# Reading a minibinder's interface with a uL11 domain protein

The binder covers a mostly helical surface of its target, a large ribosomal subunit protein uL11 C-terminal domain-containing protein. Nonpolar side chains lie there among serines, threonines and charged residues, and the 85-residue minibinder meets them mainly with its first two helices.

Target sequence: MPKPWTSHLIRDALGVKKCNGSMEAATEDLPLEKAIEVAKKKHGEGHLTGADLKAQTREVIGTCVSMRVKIDGHWANEALAIISKGDWDERFV

Starting binder sequence: SVINDMLVLVRIGILDLERGDSAAPYVDALQEMRHVYREEGVPERLLDLIDEVRETHREVAALPPDDREEAIRILRRMERRLERA

Computed backbone of the complex, before any changes:
Amino acid sequence: MPKPWTSHLIRDALGVKKCNGSMEAATEDLPLEKAIEVAKKKHGEGHLTGADLKAQTREVIGTCVSMRVKIDGHWANEALAIISKGDWDERFV
Amino acid sequence: SVINDMLVLVRIGILDLERGDSAAPYVDALQEMRHVYREEGVPERLLDLIDEVRETHREVAALPPDDREEAIRILRRMERRLERA
């Protein structure tokens, strides 16, 4: 079963249409809670069995690096570092 | 640049390992990066390099937690390689 591209799910969460060239070249900004929502969607039917939500969200944010998408106003690499420090741990619920 | 994006994921992998977390999430993130850059038409040699970085993350993610320092050493070797690319 093919899994959806994370980049597609990120564009959906931003509300950008998938028409030819509809993604803005400038930086988009994805709220962390939307990135978590993408992680939940990517994990299939929305359940987290056998999966760490924080780790799944890191995959989503790692994908934002090449897409030039910010998280809560931070560049994706900065957001990843904040998450690694545990500063946002309470948000992964 | 492509090289800088790969460096980001190598460096965050090192940081995560230092804090006792896994580098496994970045295996899929690198597959996504390859997809994005392939659509942008970057040279095949750069796509191959992304594959090498992805395989490096897979290798370190497969190491037991007790081998964390070796995993970090592997990623730092890739970091130095990318810095010279």

All structures and binding effects here are computed, and confirming them would take experiments. Each candidate makes substitutions in the incumbent, the best binder so far, and is compared with it.

## V8A

Binder V8, in helix 1, rests against target V65 and N77. Claim: V8A improves predicted binding. Agree or disagree?

Result: Disagree; it is about equal, and the incumbent stays. Alanine only grazes target N77, which suggests that valine's fuller contact is dispensable.

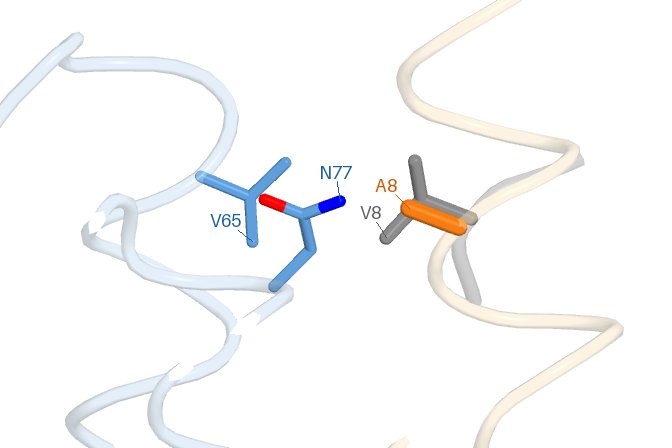
V8A beside target V65 and N77, with the old side chain gray, the new one orange and target residues blue. Throughout, dashed lines are the polar contacts of just the one model drawn; the text counts only contacts that most of the models share.

## V8Y, I12T and D16S

In binder helix 1, V8 touches target V65 and N77, and I12 touches target L80 and A81. Binder D16 forms a salt bridge with target R58 and a hydrogen bond with S84. Do V8Y, I12T and D16S together weaken predicted binding?

Result: No, it looks unaffected, and the incumbent stays. The tyrosine meets target V65 and R68, the threonine meets V65, and the serine has no stable partner. The binder shifts, and new contacts, including a hydrogen bond from its D21 to target S84, may offset the losses.

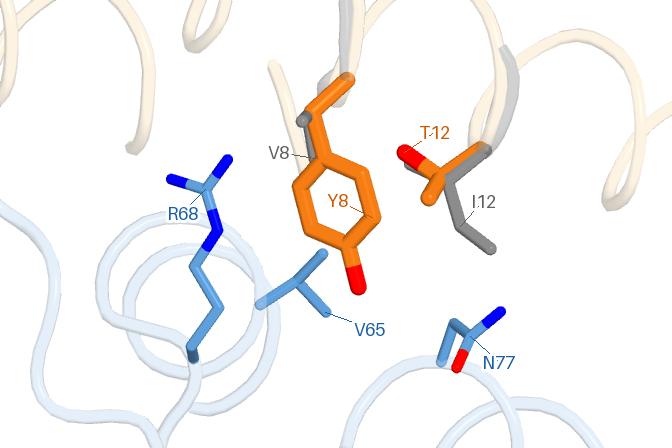
V8Y and I12T near target V65, R68 and N77, with the old binder laid onto the new pose.

## D16T

Binder D16 links helix 1 to target R58 and S84. Does D16T alone improve predicted binding?

Result: No, it is predicted to bind worse and is dropped. Threonine keeps the hydrogen bond to target S84 but has no charge to pair with R58. That loss probably matters here, whereas the shifted pose accompanying D16S may compensate for it.

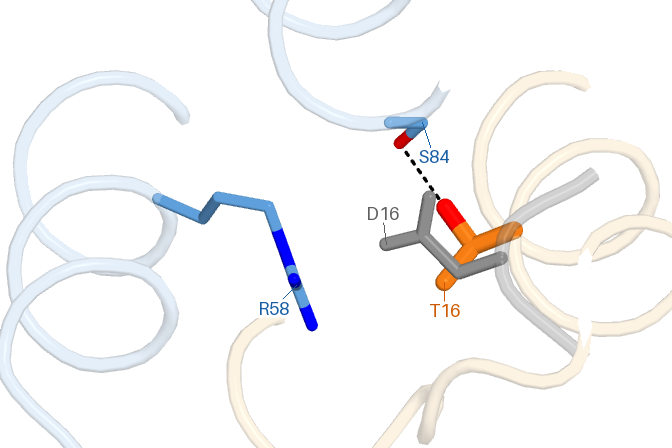
D16T beside target R58 and S84.

## E32D

Binder E32, in helix 2, lies against target W5, T6 and T63 and hydrogen-bonds to the backbones and side chains of T6 and S7. Is E32D predicted to be affinity-enhancing, affinity-reducing or neutral?

Result: Neutral, so glutamate stays. The shorter aspartate keeps these hydrogen bonds except the one to the target T6 side chain, which binder D28 picks up. The network appears to adapt.

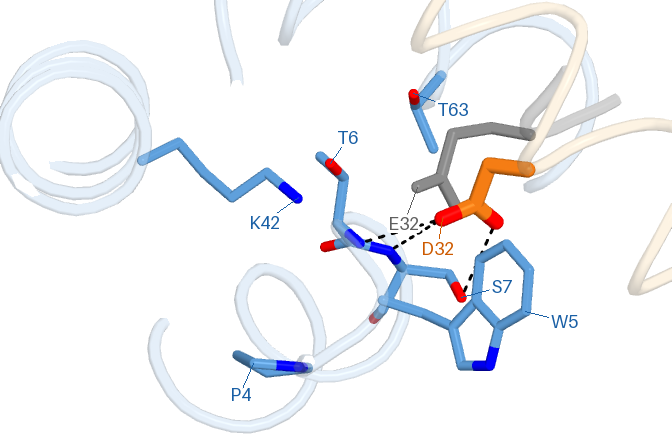
E32D among target W5, T6, S7, K42 and T63.

## V36I

Binder V36, in helix 2, brushes target S66 and M67. Should you expect V36I to leave binding intact or change it?

Result: Change it, for the better in the prediction, and V36I joins the incumbent. Isoleucine brushes the same residues, while binder D28 gains a hydrogen bond to target T6 and binder Y26 loses contact with target L80. The extra bulk may fill space, but the contacts offer no clear explanation.

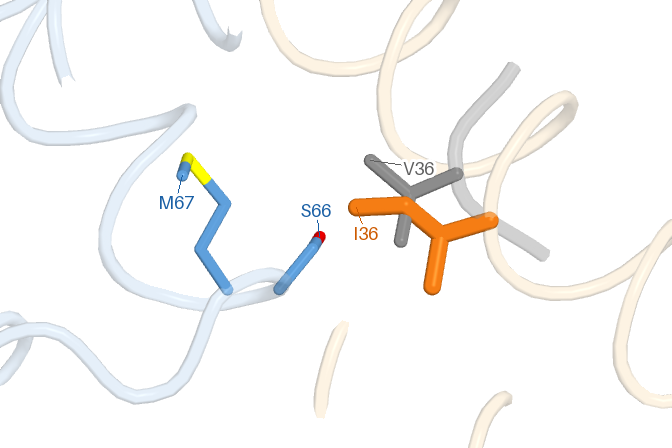
V36I beside target S66 and M67.

## R19K

Binder R19, in helix 1, leans on target K85. Claim: the R19K candidate is a better predicted binder than the incumbent. Agree or disagree?

Result: Disagree; it is about equal and is set aside. Lysine keeps the positive charge but only skims target S84 and K85, so arginine's closer contact seems to add little.

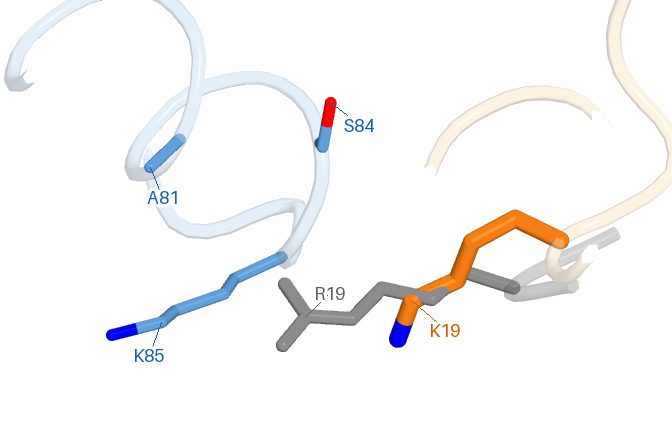
R19K near target A81, S84 and K85.

## D28G

Binder D28, in helix 2, hydrogen-bonds to target T6 and forms a salt bridge with K42. Does D28G weaken predicted binding?

Result: No, it strengthens it and is carried forward. Glycine scarcely reaches target E59, but binder D21 gains a salt bridge with target R58, and binder I36 settles against target S7. These gains may explain the result, as may relief of repulsion, since the aspartate sits near the negative target E59 in the starting design.

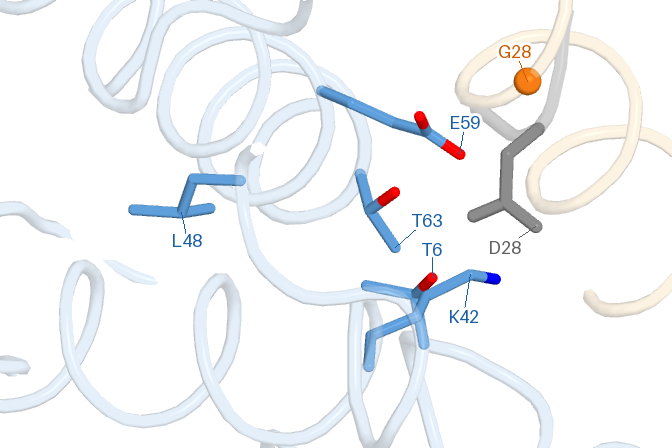
D28G among target T6, K42, E59 and T63.

## E32S

Binder E32 now pairs with target K42, in addition to its contacts with W5, T6, S7 and T63. Does E32S improve predicted binding?

Result: No, it stays about the same, and glutamate remains. Serine touches only target T63. Losing the polar network costs surprisingly little, perhaps because those bonds only just repay the cost of stripping water from a charged group.

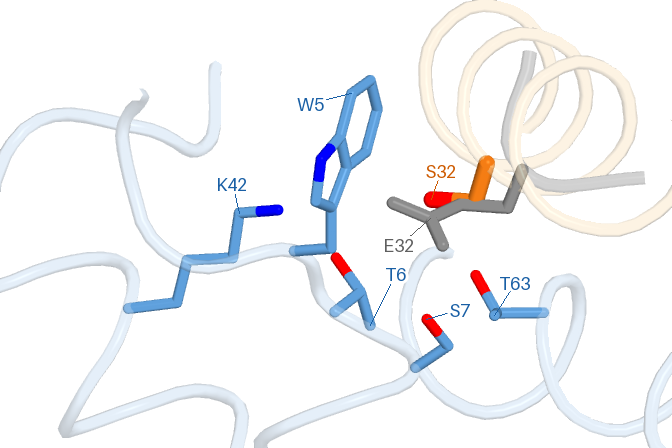
E32S among target W5, T6, S7, K42 and T63.

## E44R, D51M and E55R

Binder E44, D51 and E55 sit in helix 3, without lasting target contacts. Is the combination of E44R, D51M and E55R predicted to be affinity-enhancing, affinity-reducing or neutral?

Result: Neutral, and the incumbent stays. The new residues do not engage the target either, which probably explains why so large a charge change is tolerated, although salt bridges to target R58 and K42 disappear elsewhere.

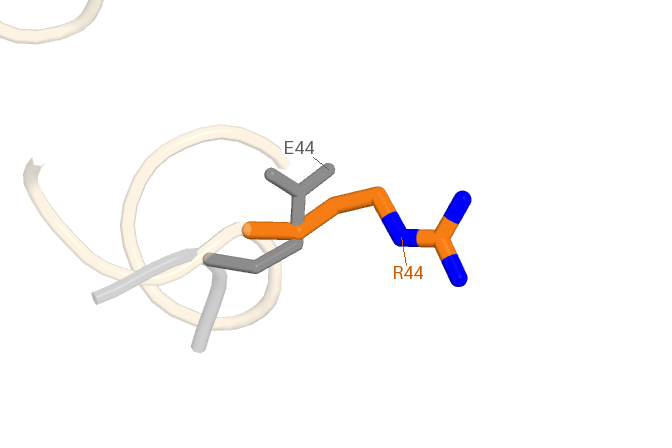
E44R, with no target residue close enough to be drawn.

## S1Y

Binder S1, in the loop that starts the chain, lightly touches target R68. Should you expect S1Y to leave binding intact or change it?

Result: Change it, with far worse predicted binding, so serine stays. Tyrosine also just grazes target R68, while binder D16 loses its packing against target R58. A bulky ring may fit poorly here, but the contacts do not explain so large a drop.

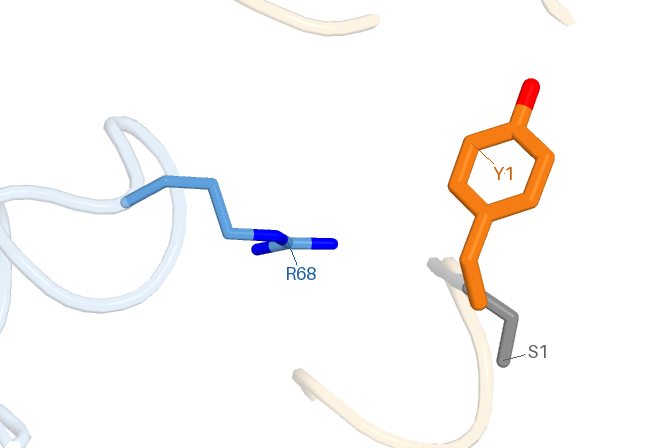
S1Y beside target R68.

## R19N, Q31L and V42A

Binder R19 touches target S84 and K85 and hydrogen-bonds to the S84 backbone. Binder Q31, in helix 2, grazes target W5, and binder V42, in a loop, has no regular target contact. Claim: R19N, Q31L and V42A together improve predicted binding. Agree or disagree?

Result: Agree, and all three enter the incumbent. Asparagine hydrogen-bonds to both the backbone and side chain of target S84, leucine rests against target W5, and binder D21 gains packing against target R58. Both the added hydrogen bond and the nonpolar contact with tryptophan could help, but no substitution can be credited alone.

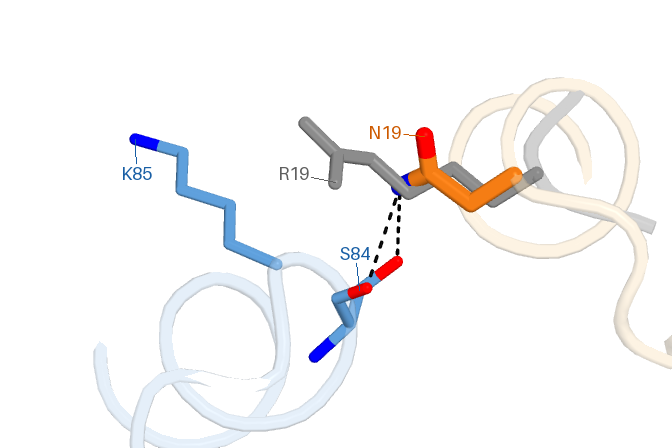
R19N beside target S84 and K85.

## L9T

Binder L9, in helix 1, makes only glancing contact with target G62, V65 and L80. Does L9T weaken predicted binding?

Result: Yes, greatly, so leucine stays. The smaller, more polar threonine has no persistent target contact. Leucine may shield this nonpolar patch or support the binder's helix, which a beta-branched threonine suits less well.

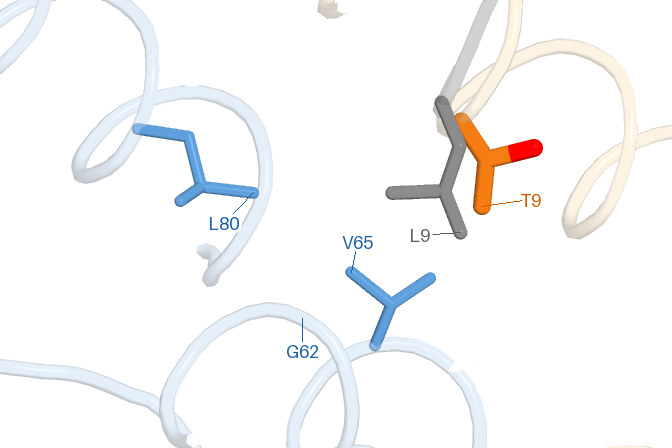
L9T near target G62, V65 and L80.

## V2A

Binder V2, early in helix 1, has no stable partner on the target. Does V2A improve predicted binding?

Result: No, it stays about the same, and valine remains. Alanine finds no partner either, consistent with a position outside the interface.

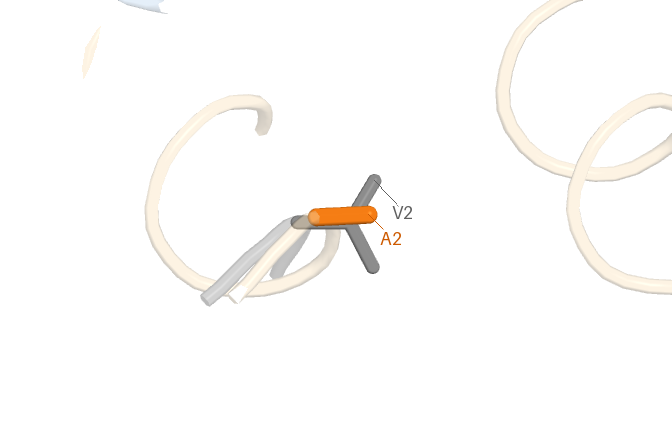
V2A, with no target residue near enough to be drawn.

## L15R, E32I and Y37L

Binder L15, in helix 1, lies against target A81 and S84. In binder helix 2, E32 bonds to target T6, S7 and K42, and Y37 brushes target S66 and R68. Is combining L15R, E32I and Y37L predicted to enhance affinity, reduce it or be neutral?

Result: Reduce it, and the candidate is dropped. Arginine only skims target S84 and K85, isoleucine touches W5, S7, T63 and S66 without polar bonds, and leucine makes no lasting contact. The pose shifts, and binder N19 loses its hydrogen bonds to target S84. A loosened helix 1 may contribute, though the individual effects cannot be separated.

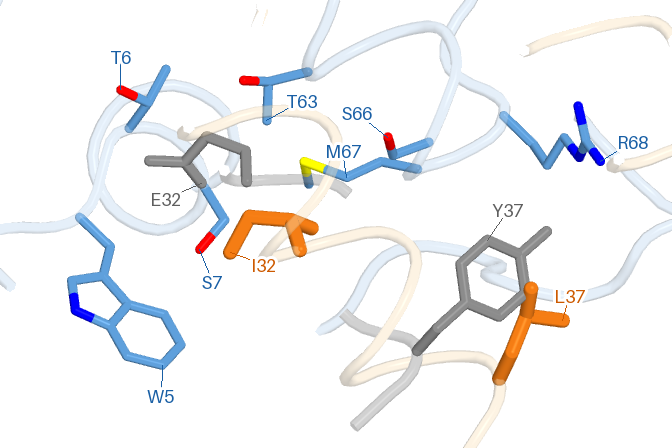
E32I and Y37L near target W5, S7, T63, S66 and R68.

## P25V, G28N and L31Q

In helix 2, binder P25 sits against target A55, R58 and E59, binder G28 grazes target E59, and binder L31 touches target W5. Should you expect P25V, G28N and L31Q to leave binding intact or change it?

Result: Change it, for the worse in the prediction, so none is kept. Valine and glutamine retain their predecessors' partners, and asparagine hydrogen-bonds to target E59. However, binder D16, D21 and Y26 all lose packing against target R58. This may outweigh the gains, which include a bond from the binder S22 backbone to that arginine.

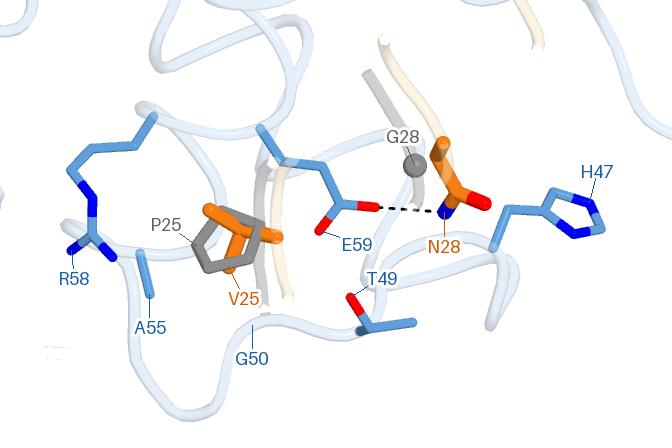
P25V and G28N near target A55, R58 and E59.

## D21Q, Y26A and E32T

Binder D21, in a loop, forms a salt bridge with target R58, which binder Y26 flanks from helix 2. Binder E32 bonds to target T6, S7 and K42. Claim: D21Q, Y26A and E32T together improve predicted binding. Agree or disagree?

Result: Disagree; it is far worse, and the incumbent stays. Glutamine touches target S84 instead, alanine loses contact, and threonine meets target T63 and S66 without polar bonds. Since E32S is tolerated, the losses around target R58 are the likelier cause, though this candidate does not isolate them.

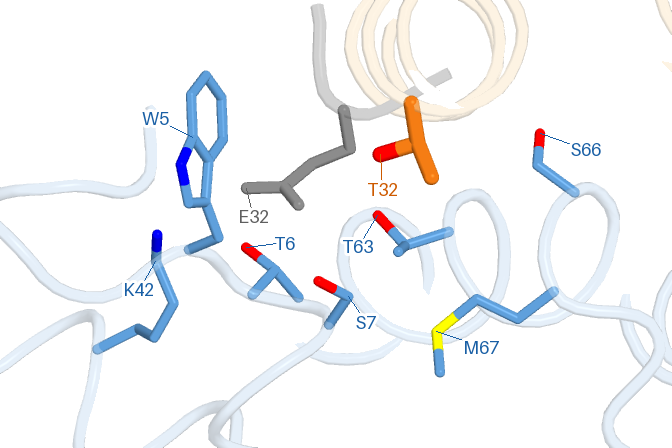
E32T among target W5, T6, S7, K42, T63 and S66.

## What this target wants from a binder

The best design carries R19N, D28G, Q31L, V36I and V42A. It is predicted to bind far better than the starting design, with a confidently modelled interface.

Final binder sequence: SVINDMLVLVRIGILDLENGDSAAPYVGALLEMRHIYREEGAPERLLDLIDEVRETHREVAALPPDDREEAIRILRRMERRLERA

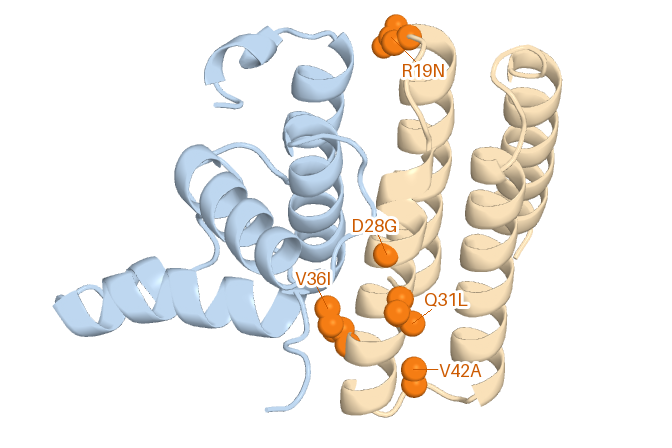
The final complex, with the target pale blue, the binder pale orange and side chains that differ from the start as orange spheres.

The predictions favor surrounding target R58 with acids at binder positions 16 and 21, supported by binder P25 and Y26. Along helix 1, the favored design pairs D5 with target R68 and lays nonpolar L9, I12 and L15 near target V65, L80 and A81. In helix 2, glycine at 28 and isoleucine at 36 each improve predicted binding. Asparagine at 19, facing target S84, and leucine at 31, facing target W5, are supported only as a group with V42A.

Binder position 8 tolerates alanine and position 32 tolerates aspartate or serine, so visible contacts are an imperfect guide to importance. The predictions argue against tyrosine at position 1, threonine at 9 or 16, and combinations that strip the packing from around target R58.